# Designing a minibinder against a WhiB family regulator

The target is a WhiB family transcriptional regulator from Corynebacterium striatum.

Target sequence: MSALFGKWEVPKWHDLALCAQPGQDARDWDATYLPGQARRDKETNCRAAAALCAGCPVMRDCAAEGLEMNAGGVTRAGIPLTHQKLTAGERLALQLMASGETDSFPACQAGGLCPGASNA

Starting binder, 90 residues: SAAESVRRYLKLSPHKQQDIRNMLRLIIRRLRRRGIKPDDASAEEMERIAAELGTKQAEYGMIVLEKHGINIRDVFLFLKKRLIADVDAD

The two are predicted to dock like this:
């Protein structure tokens, strides 16, 4: 066990994440079971994801971890990652968030996760 | 206890919970390829499979379980219905 896990430790920024604070319900970040949003259009889903993470002080770190993991199924940095393995569009959206170049909703558009991405 | 492991899992942030779910899905697929029913796999067998996978998903999931004192089989049984559905869907 220890030899397998000697290279990675849970980063301290996890404790600062908005979604890790007391009173938060982890199901709200579950991108495959977003109650009330699952039947909505993609724009509404992306806006809801952006609202969930709004004000999180560690969006850059969160997005970077998502890219390292190449795995979705959870909202990261305001991006609703609905696929278990990241799509190219989801990777682009996370890259933009990790660099600090855009807010979450424009990143979703650039990644093709909602309408308007066709202009990219 | 099983109840304690489930409580600890439920207190994790959503990303840590997803790390565990990602790992468990990969373990289930490997067990099925070997003809082993997931219900029959011990915690030790699941841990061996996680180590054999060599993926970041398996590594991160195991580290989260170890840090928080969570038994892998207890969480698998709690999540079984969802995990099987997710594996079957993909």
């Amino acid at each position: 066990m220890s030899a397998l896990f000697g290279k990675w430790e849970v980063p301290k920024w996890h404790d600062l994440a908005l979604c890790a604070q007391p009173g938060q319900d982890a199901r709200d970040w579950d991108a495959t079971y977003l109650p009330g949003q699952a039947r909505r259009d993609k724009e509404t889903n992306c806006r809801a994801a952006a609202a969930l993470c709004a004000g999180c002080p560690v969006m850059r770190d969160c997005a970077a971890e998502g890219l390292e993991m190449n795995a979705g199924g959870v909202t990261r940095a305001g991006i609703p990652l609905t696929h278990q393995k990241l799509t190219a569009g989801e990777r682009l959206a996370l890259q933009l968030m990790a660099s600090g170049e855009t807010d979450s909703f424009p990143a979703c558009q650039a990644g093709g996760l909602c309408p308007g991405a066709s202009n990219a | 206890s099983a109840a304690e492991s489930v409580r600890r899992y439920l207190k994790l942030s959503p990303h840590k919970q997803q790390d565990i779910r990602n790992m468990l899905r990969l373990i289930i697929r490997r067990l099925r390829r070997r003809g082993i029913k997931p219900d029959d796999a011990s915690a030790e067998e699941m841990e061996r499979i996680a180590a054999e996978l060599g993926t970041k998903q398996a590594e991160y999931g195991m580290i989260v379980l170890e840090k928080h004192g969570i038994n892998i089989r207890d969480v698998f049984l709690f999540l079984k219905k969802r995990l099987i559905a997710d594996v079957d869907a993909d």

The site on the target spans the loop around Trp8, helical residues including Trp29, Glu65 and Met69, and the strand from Gly73 to Arg76. The binder meets it mainly through helices 2 and 4. All structures and outcomes here are computational predictions, untested by experiment.

Each candidate is compared with the parent, the best design up to that point. Mutations are always in the binder, and target residues are marked as such.

## Helix 2 and its surroundings

Q: What does Q18N do in helix 2?

A: It comes out ahead in the prediction and becomes the parent. Like Gln18, Asn18 hydrogen-bonds to the target's Gly72 backbone and rests against its Gly73 and Val74, though a bond to target Gln84 is lost. The shorter amide may fit more comfortably this close to the backbone.

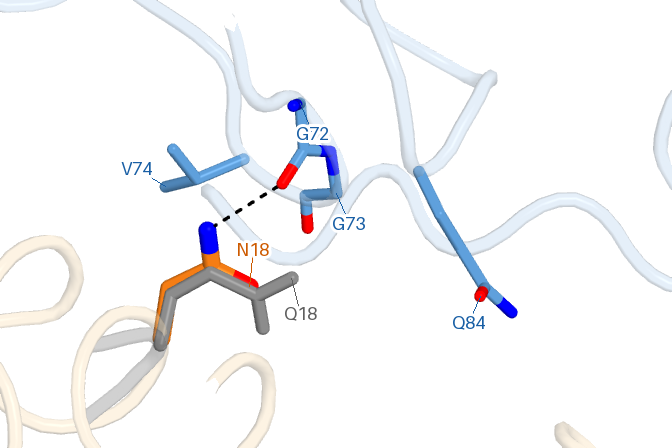
Q18N beside Gly72, Gly73, Val74 and Gln84, with the old side chain gray, the new one orange and target residues blue. Throughout, dashed lines are the polar contacts of just the one model drawn; the discussion ignores those that don't recur across predictions.

Q: How does K16D+R48Y fare?

A: The calculation sees little difference, so the parent stays. Lys16 lay against target Val10, whereas Asp16 only grazes target His14. Position 48, in helix 3, makes no lasting contact as either residue.

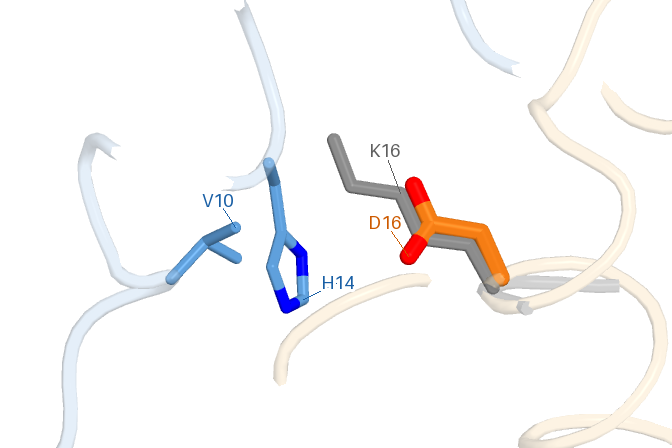
K16D with target Val10 and His14.

Q: What happens with H15Y+Y60W, in helices 2 and 4?

A: The pair falls behind in the prediction. Tyr15 keeps the histidine's contacts with target Cys62, Val74 and Arg76, adding Trp13 and Cys19. Trp60 still meets target Trp8 and Met69 but lacks the tyrosine's hydrogen bonds to Trp8 and Glu68. Extra surface may not compensate for lost polar pairing, though either mutation could be responsible.

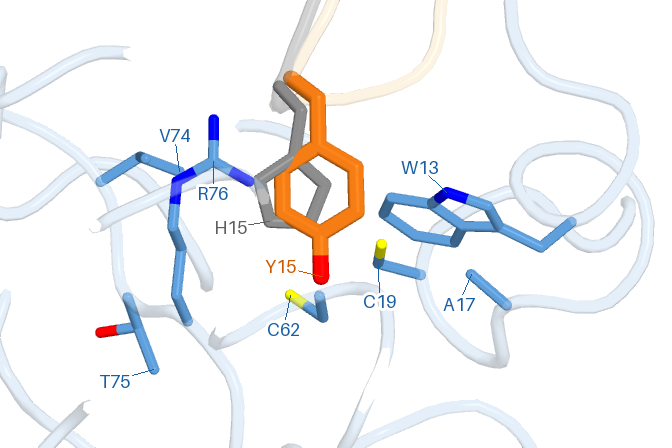
H15Y among target Trp13, Cys19, Cys62, Val74 and Arg76.

Q: What is the effect of P14L+K56A?

A: The calculation strongly disfavors it and finds no reliable binding arrangement. In the parent, Pro14 nestles against target Cys19, Ala26 and Trp29, while Lys56 in helix 4 forms a salt bridge with target Glu68. Both side chains are gone, so their effects cannot be separated.

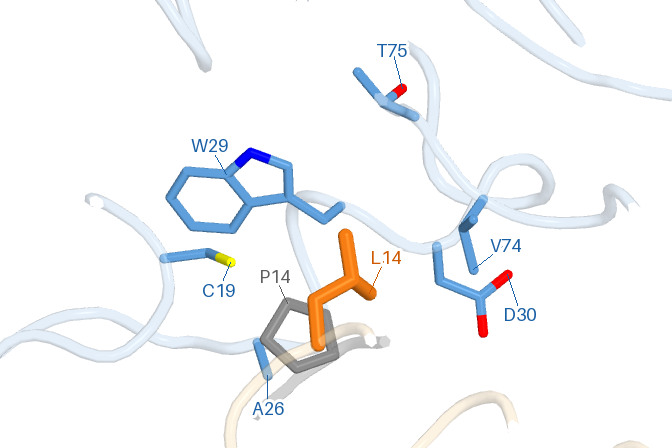
P14L near target Cys19, Ala26 and Trp29.

Q: And P14Y alone?

A: It lands far behind in the prediction, again without a trustworthy placement on the target. Here, replacing the proline is enough. Its compact ring probably suits both the start of helix 2 and the space beside target Trp29, where leucine or tyrosine may be too large.

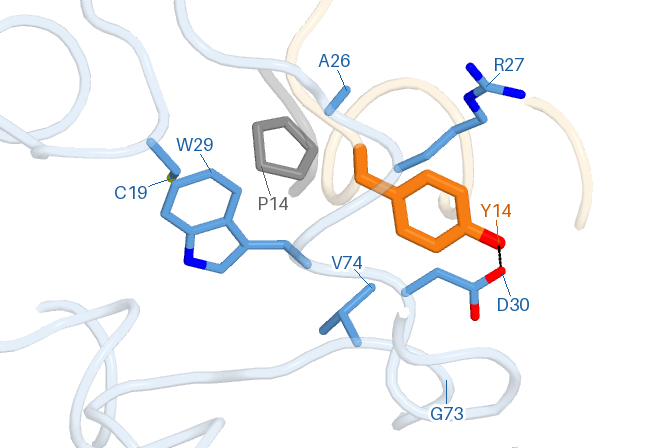
P14Y near target Cys19, Ala26 and Trp29.

Q: How does N18H compare?

A: It is heavily disfavored by the calculation, which cannot place the binder with confidence. Asn18 bonded to the target's Gly72 backbone, and a rigid, bulkier ring may be unable to do so without crowding the neighboring strand.

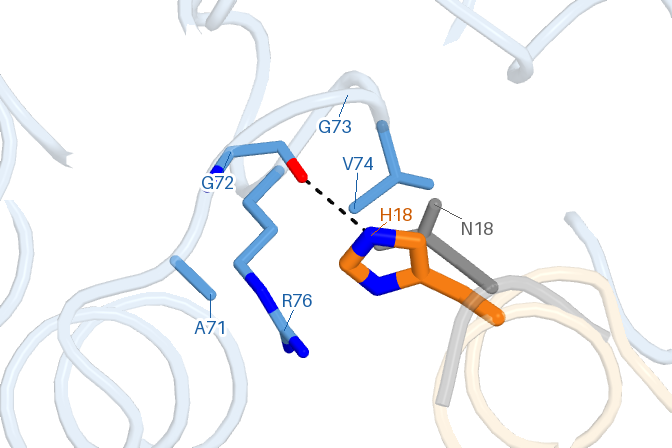
N18H beside target Gly72, Gly73 and Val74.

Q: What does D19H do, one position along?

A: It comes out far ahead in the prediction and is carried forward. Asp19 held a negative charge close to target Glu65. His19 instead hydrogen-bonds to that glutamate and lies against both it and target Met69. Replacing repulsion with a complementary partner probably explains the gain.

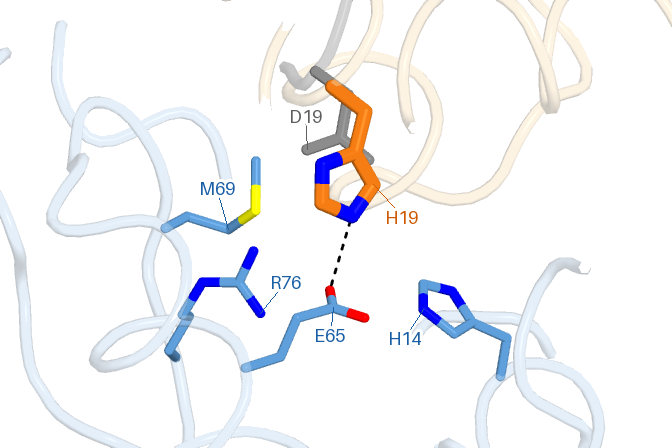
D19H with target Glu65 and Met69.

Q: What about R8L+H19D?

A: The calculation disfavors this candidate. Position 8, in helix 1, has no stable target contact before or after. Asp19 gives up the histidine's bond and packing and again faces target Glu65 with a like charge, making it the likelier cause.

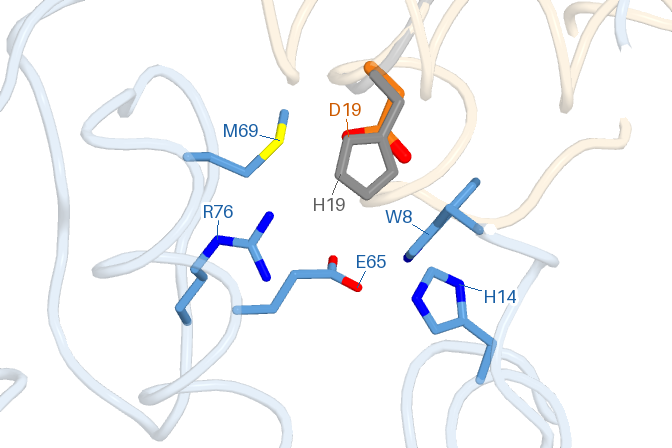
H19D with target Glu65 and Met69.

## Helix 4 and the neighboring helix 2

Q: How does Q57H+I63S fare in helix 4?

A: It is favored by the calculation and becomes the parent. His57 preserves the glutamine's packing and backbone hydrogen bond at target Met69. Ser63 touches target Trp8, as isoleucine did, and adds a bond to its backbone, as does the binder's Glu59. A small hydroxyl side chain may let the target loop settle closer, but neither mutation is tested alone.

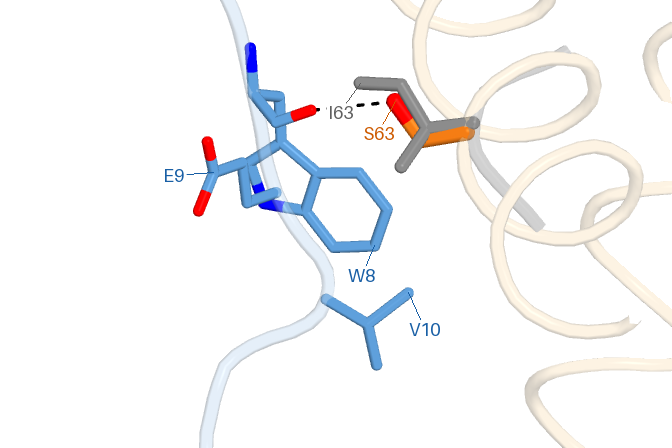
I63S beside target Trp8, Glu9 and Val10.

Q: What follows from L26A+Y60V?

A: The candidate drops far behind in the prediction. Tyr60 spanned target Trp8, Glu68 and Met69, hydrogen-bonding to the glutamate. Val60 reaches only Trp8 and Met69. That loss is a plausible cause, although L26A, which has no steady target contact, could weaken the binder's own fold.

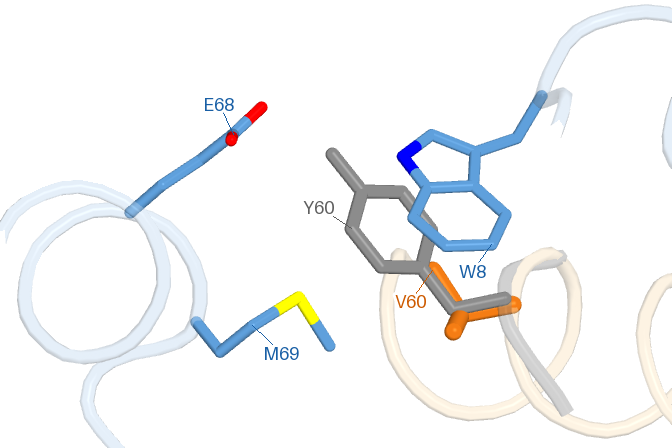
Y60V with target Trp8, Glu68 and Met69.

Q: What does N18Q+H19D do in helix 2?

A: The calculation disfavors it by a wide margin. Gln18 keeps the bond to target Gly72 and adds others to Ala71 and Arg76, but Asp19 restores the repulsion with target Glu65. The binder's Tyr60 also loses its bond to target Glu68. Both mutations undo earlier gains, and the extra bonds do not rescue the design.

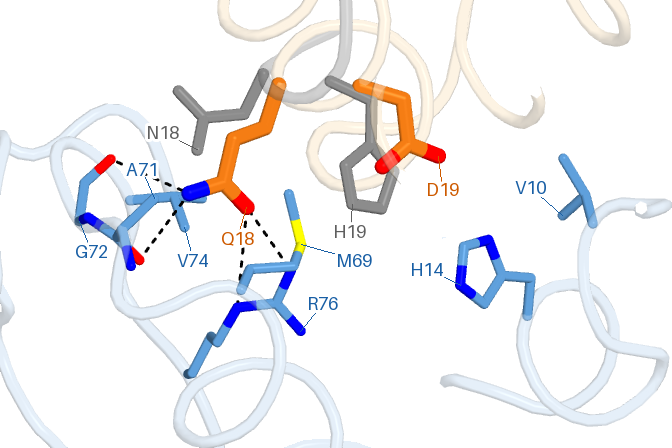
N18Q+H19D near target Met69, Ala71, Gly72, Val74 and Arg76.

Q: How does H57L compare?

A: It is about level in the prediction, and the parent is kept. Leucine still packs against target Met69 but cannot hydrogen-bond to its backbone as histidine did. That bond appears dispensable when packing remains.

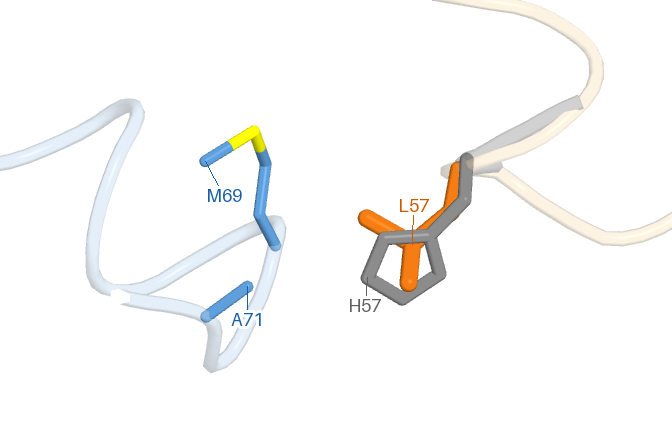
H57L beside target Met69 and Ala71.

Q: What about the charge reversal E59K?

A: It comes out behind in the prediction. Glu59 touched target Lys7 and Trp8 and bonded to the Trp8 backbone. Lys59 retains only the Trp8 packing, and the binder's Tyr60 loses contact with target Glu68. A carboxylate can accept a backbone hydrogen bond and suits a neighboring lysine, which may explain the preference.

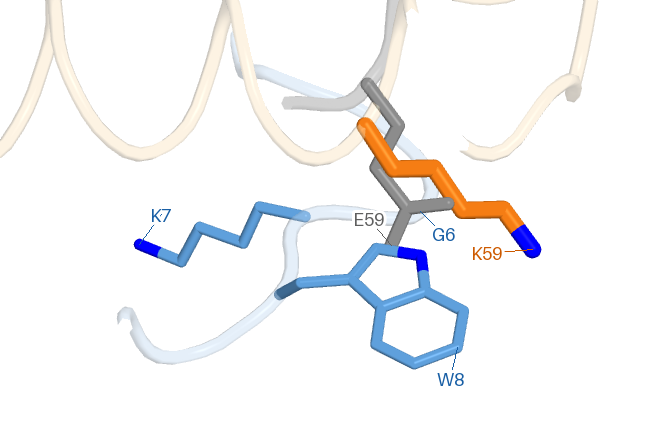
E59K with target Gly6, Lys7 and Trp8.

Q: What does V64L do?

A: The calculation rates it much like the parent, which stays. Val64 just brushed target Trp8 and Val10. Leu64 rests more fully on Trp8, while the binder's Lys67 loses target Val10, so the changes may cancel.

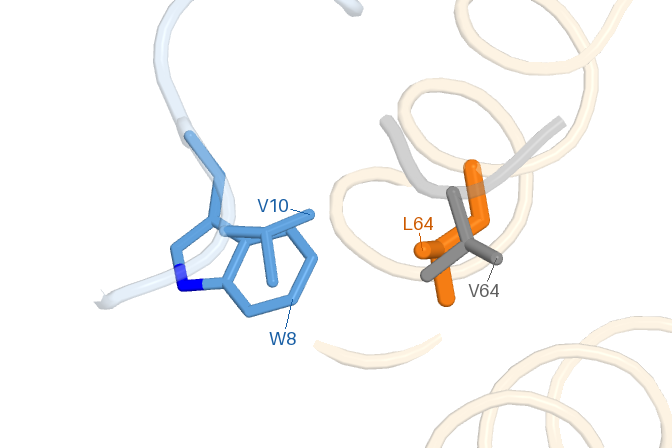
V64L near target Trp8 and Val10.

Q: How does N18Y+E59L fare across the two helices?

A: It finishes well behind in the prediction. Tyr18 touches target Val74 but loses the bond to Gly72. Leu59 meets target Phe5 and Trp8 but loses the Trp8 backbone bond. The binder's His57 and Tyr60 also lose hydrogen bonds. Hydrophobic contact seems a poor substitute for this polar network, though each mutation's share is unknown.

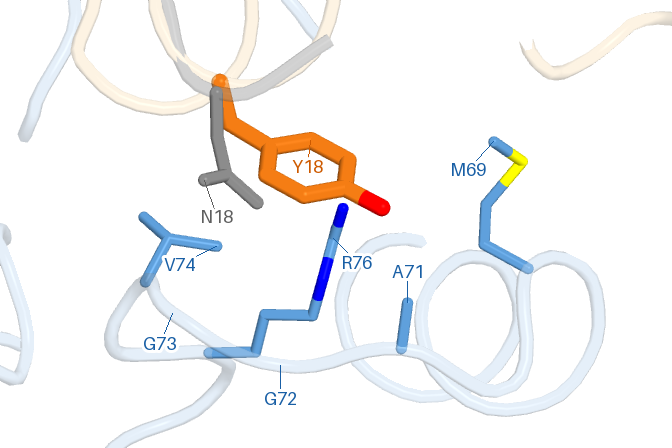
N18Y near target Gly72, Gly73 and Val74.

## The binder's loops and the Trp8 contact

Q: What does D90S do at the binder's C terminus?

A: It makes no real difference to the prediction and is not kept. Asp90 had no persistent contact and Ser90 only skims target Gln84, so this position seems peripheral.

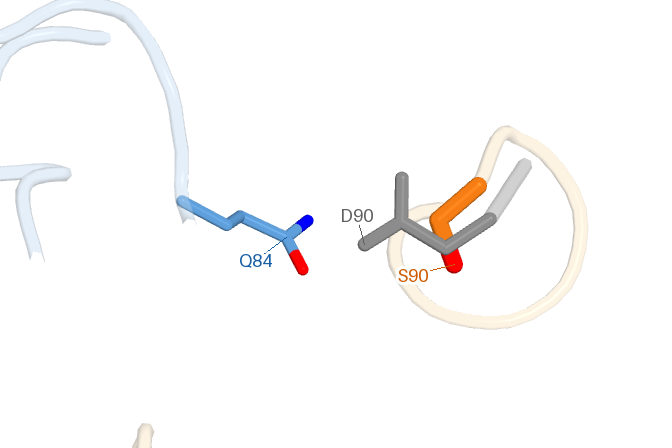
D90S near target Gln84.

Q: What is the result of S13T+S63Q?

A: The pair is strongly disfavored by the calculation. Thr13, in the loop before helix 2, touches target Ala20 just as serine did. Gln63 stays against target Trp8 but loses the backbone bond, perhaps because it is too long. This points toward position 63 without clearing Thr13.

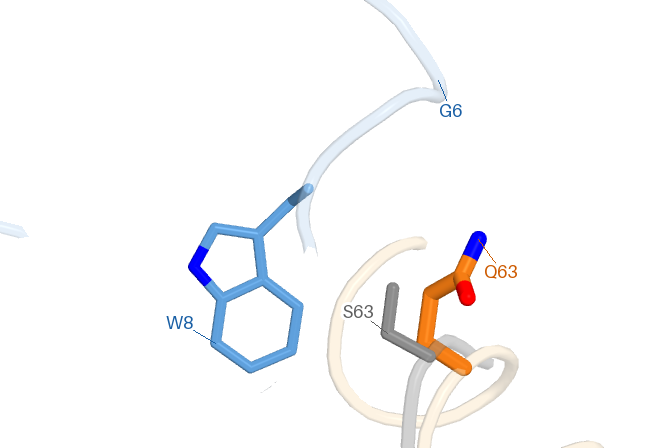
S63Q beside target Gly6 and Trp8.

## What the target wants from a binder

The best design overall carries Q18N+D19H+Q57H+I63S. It comes out far ahead of the start in the prediction, with a confidently modelled interface.

Final binder: SAAESVRRYLKLSPHKQNHIRNMLRLIIRRLRRRGIKPDDASAEEMERIAAELGTKHAEYGMSVLEKHGINIRDVFLFLKKRLIADVDAD

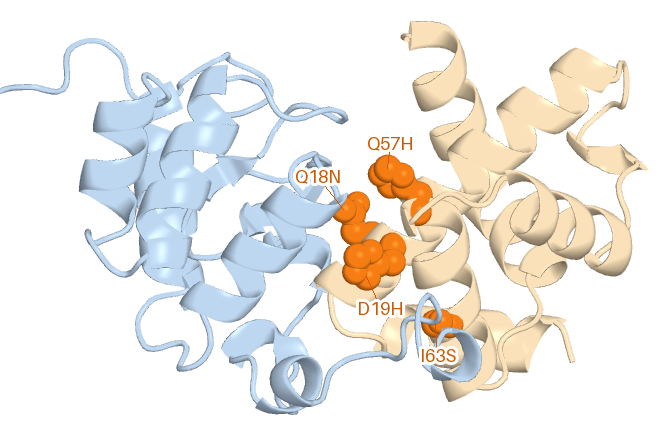
The final complex, with the target pale blue, the binder pale orange and side chains that differ from the start as orange spheres.

On helix 2, the predictions favor compact Pro14 against target Trp29, a short amide at 18 bonding to the target's Gly72 backbone, and a hydrogen-bonding partner such as histidine at 19 for target Glu65. His15 lies along the target's Val74 to Arg76 strand, though it is never varied alone.

On helix 4, they favor Glu59 and a small polar Ser63 at the target's Trp8 backbone, with Tyr60 linking target Trp8, Glu68 and Met69. The evidence for positions 60 and 63 comes from paired mutations. Position 57 accepts either histidine or leucine against target Met69, and the changes tried at 16, 48, 64 and 90 matter little.

The predictions argue against a negative charge facing target Glu65, bulky side chains at 14 or 18, lysine at 59, and giving up the polar contacts with target Gly72, Trp8 and Glu68 for more hydrophobic surface.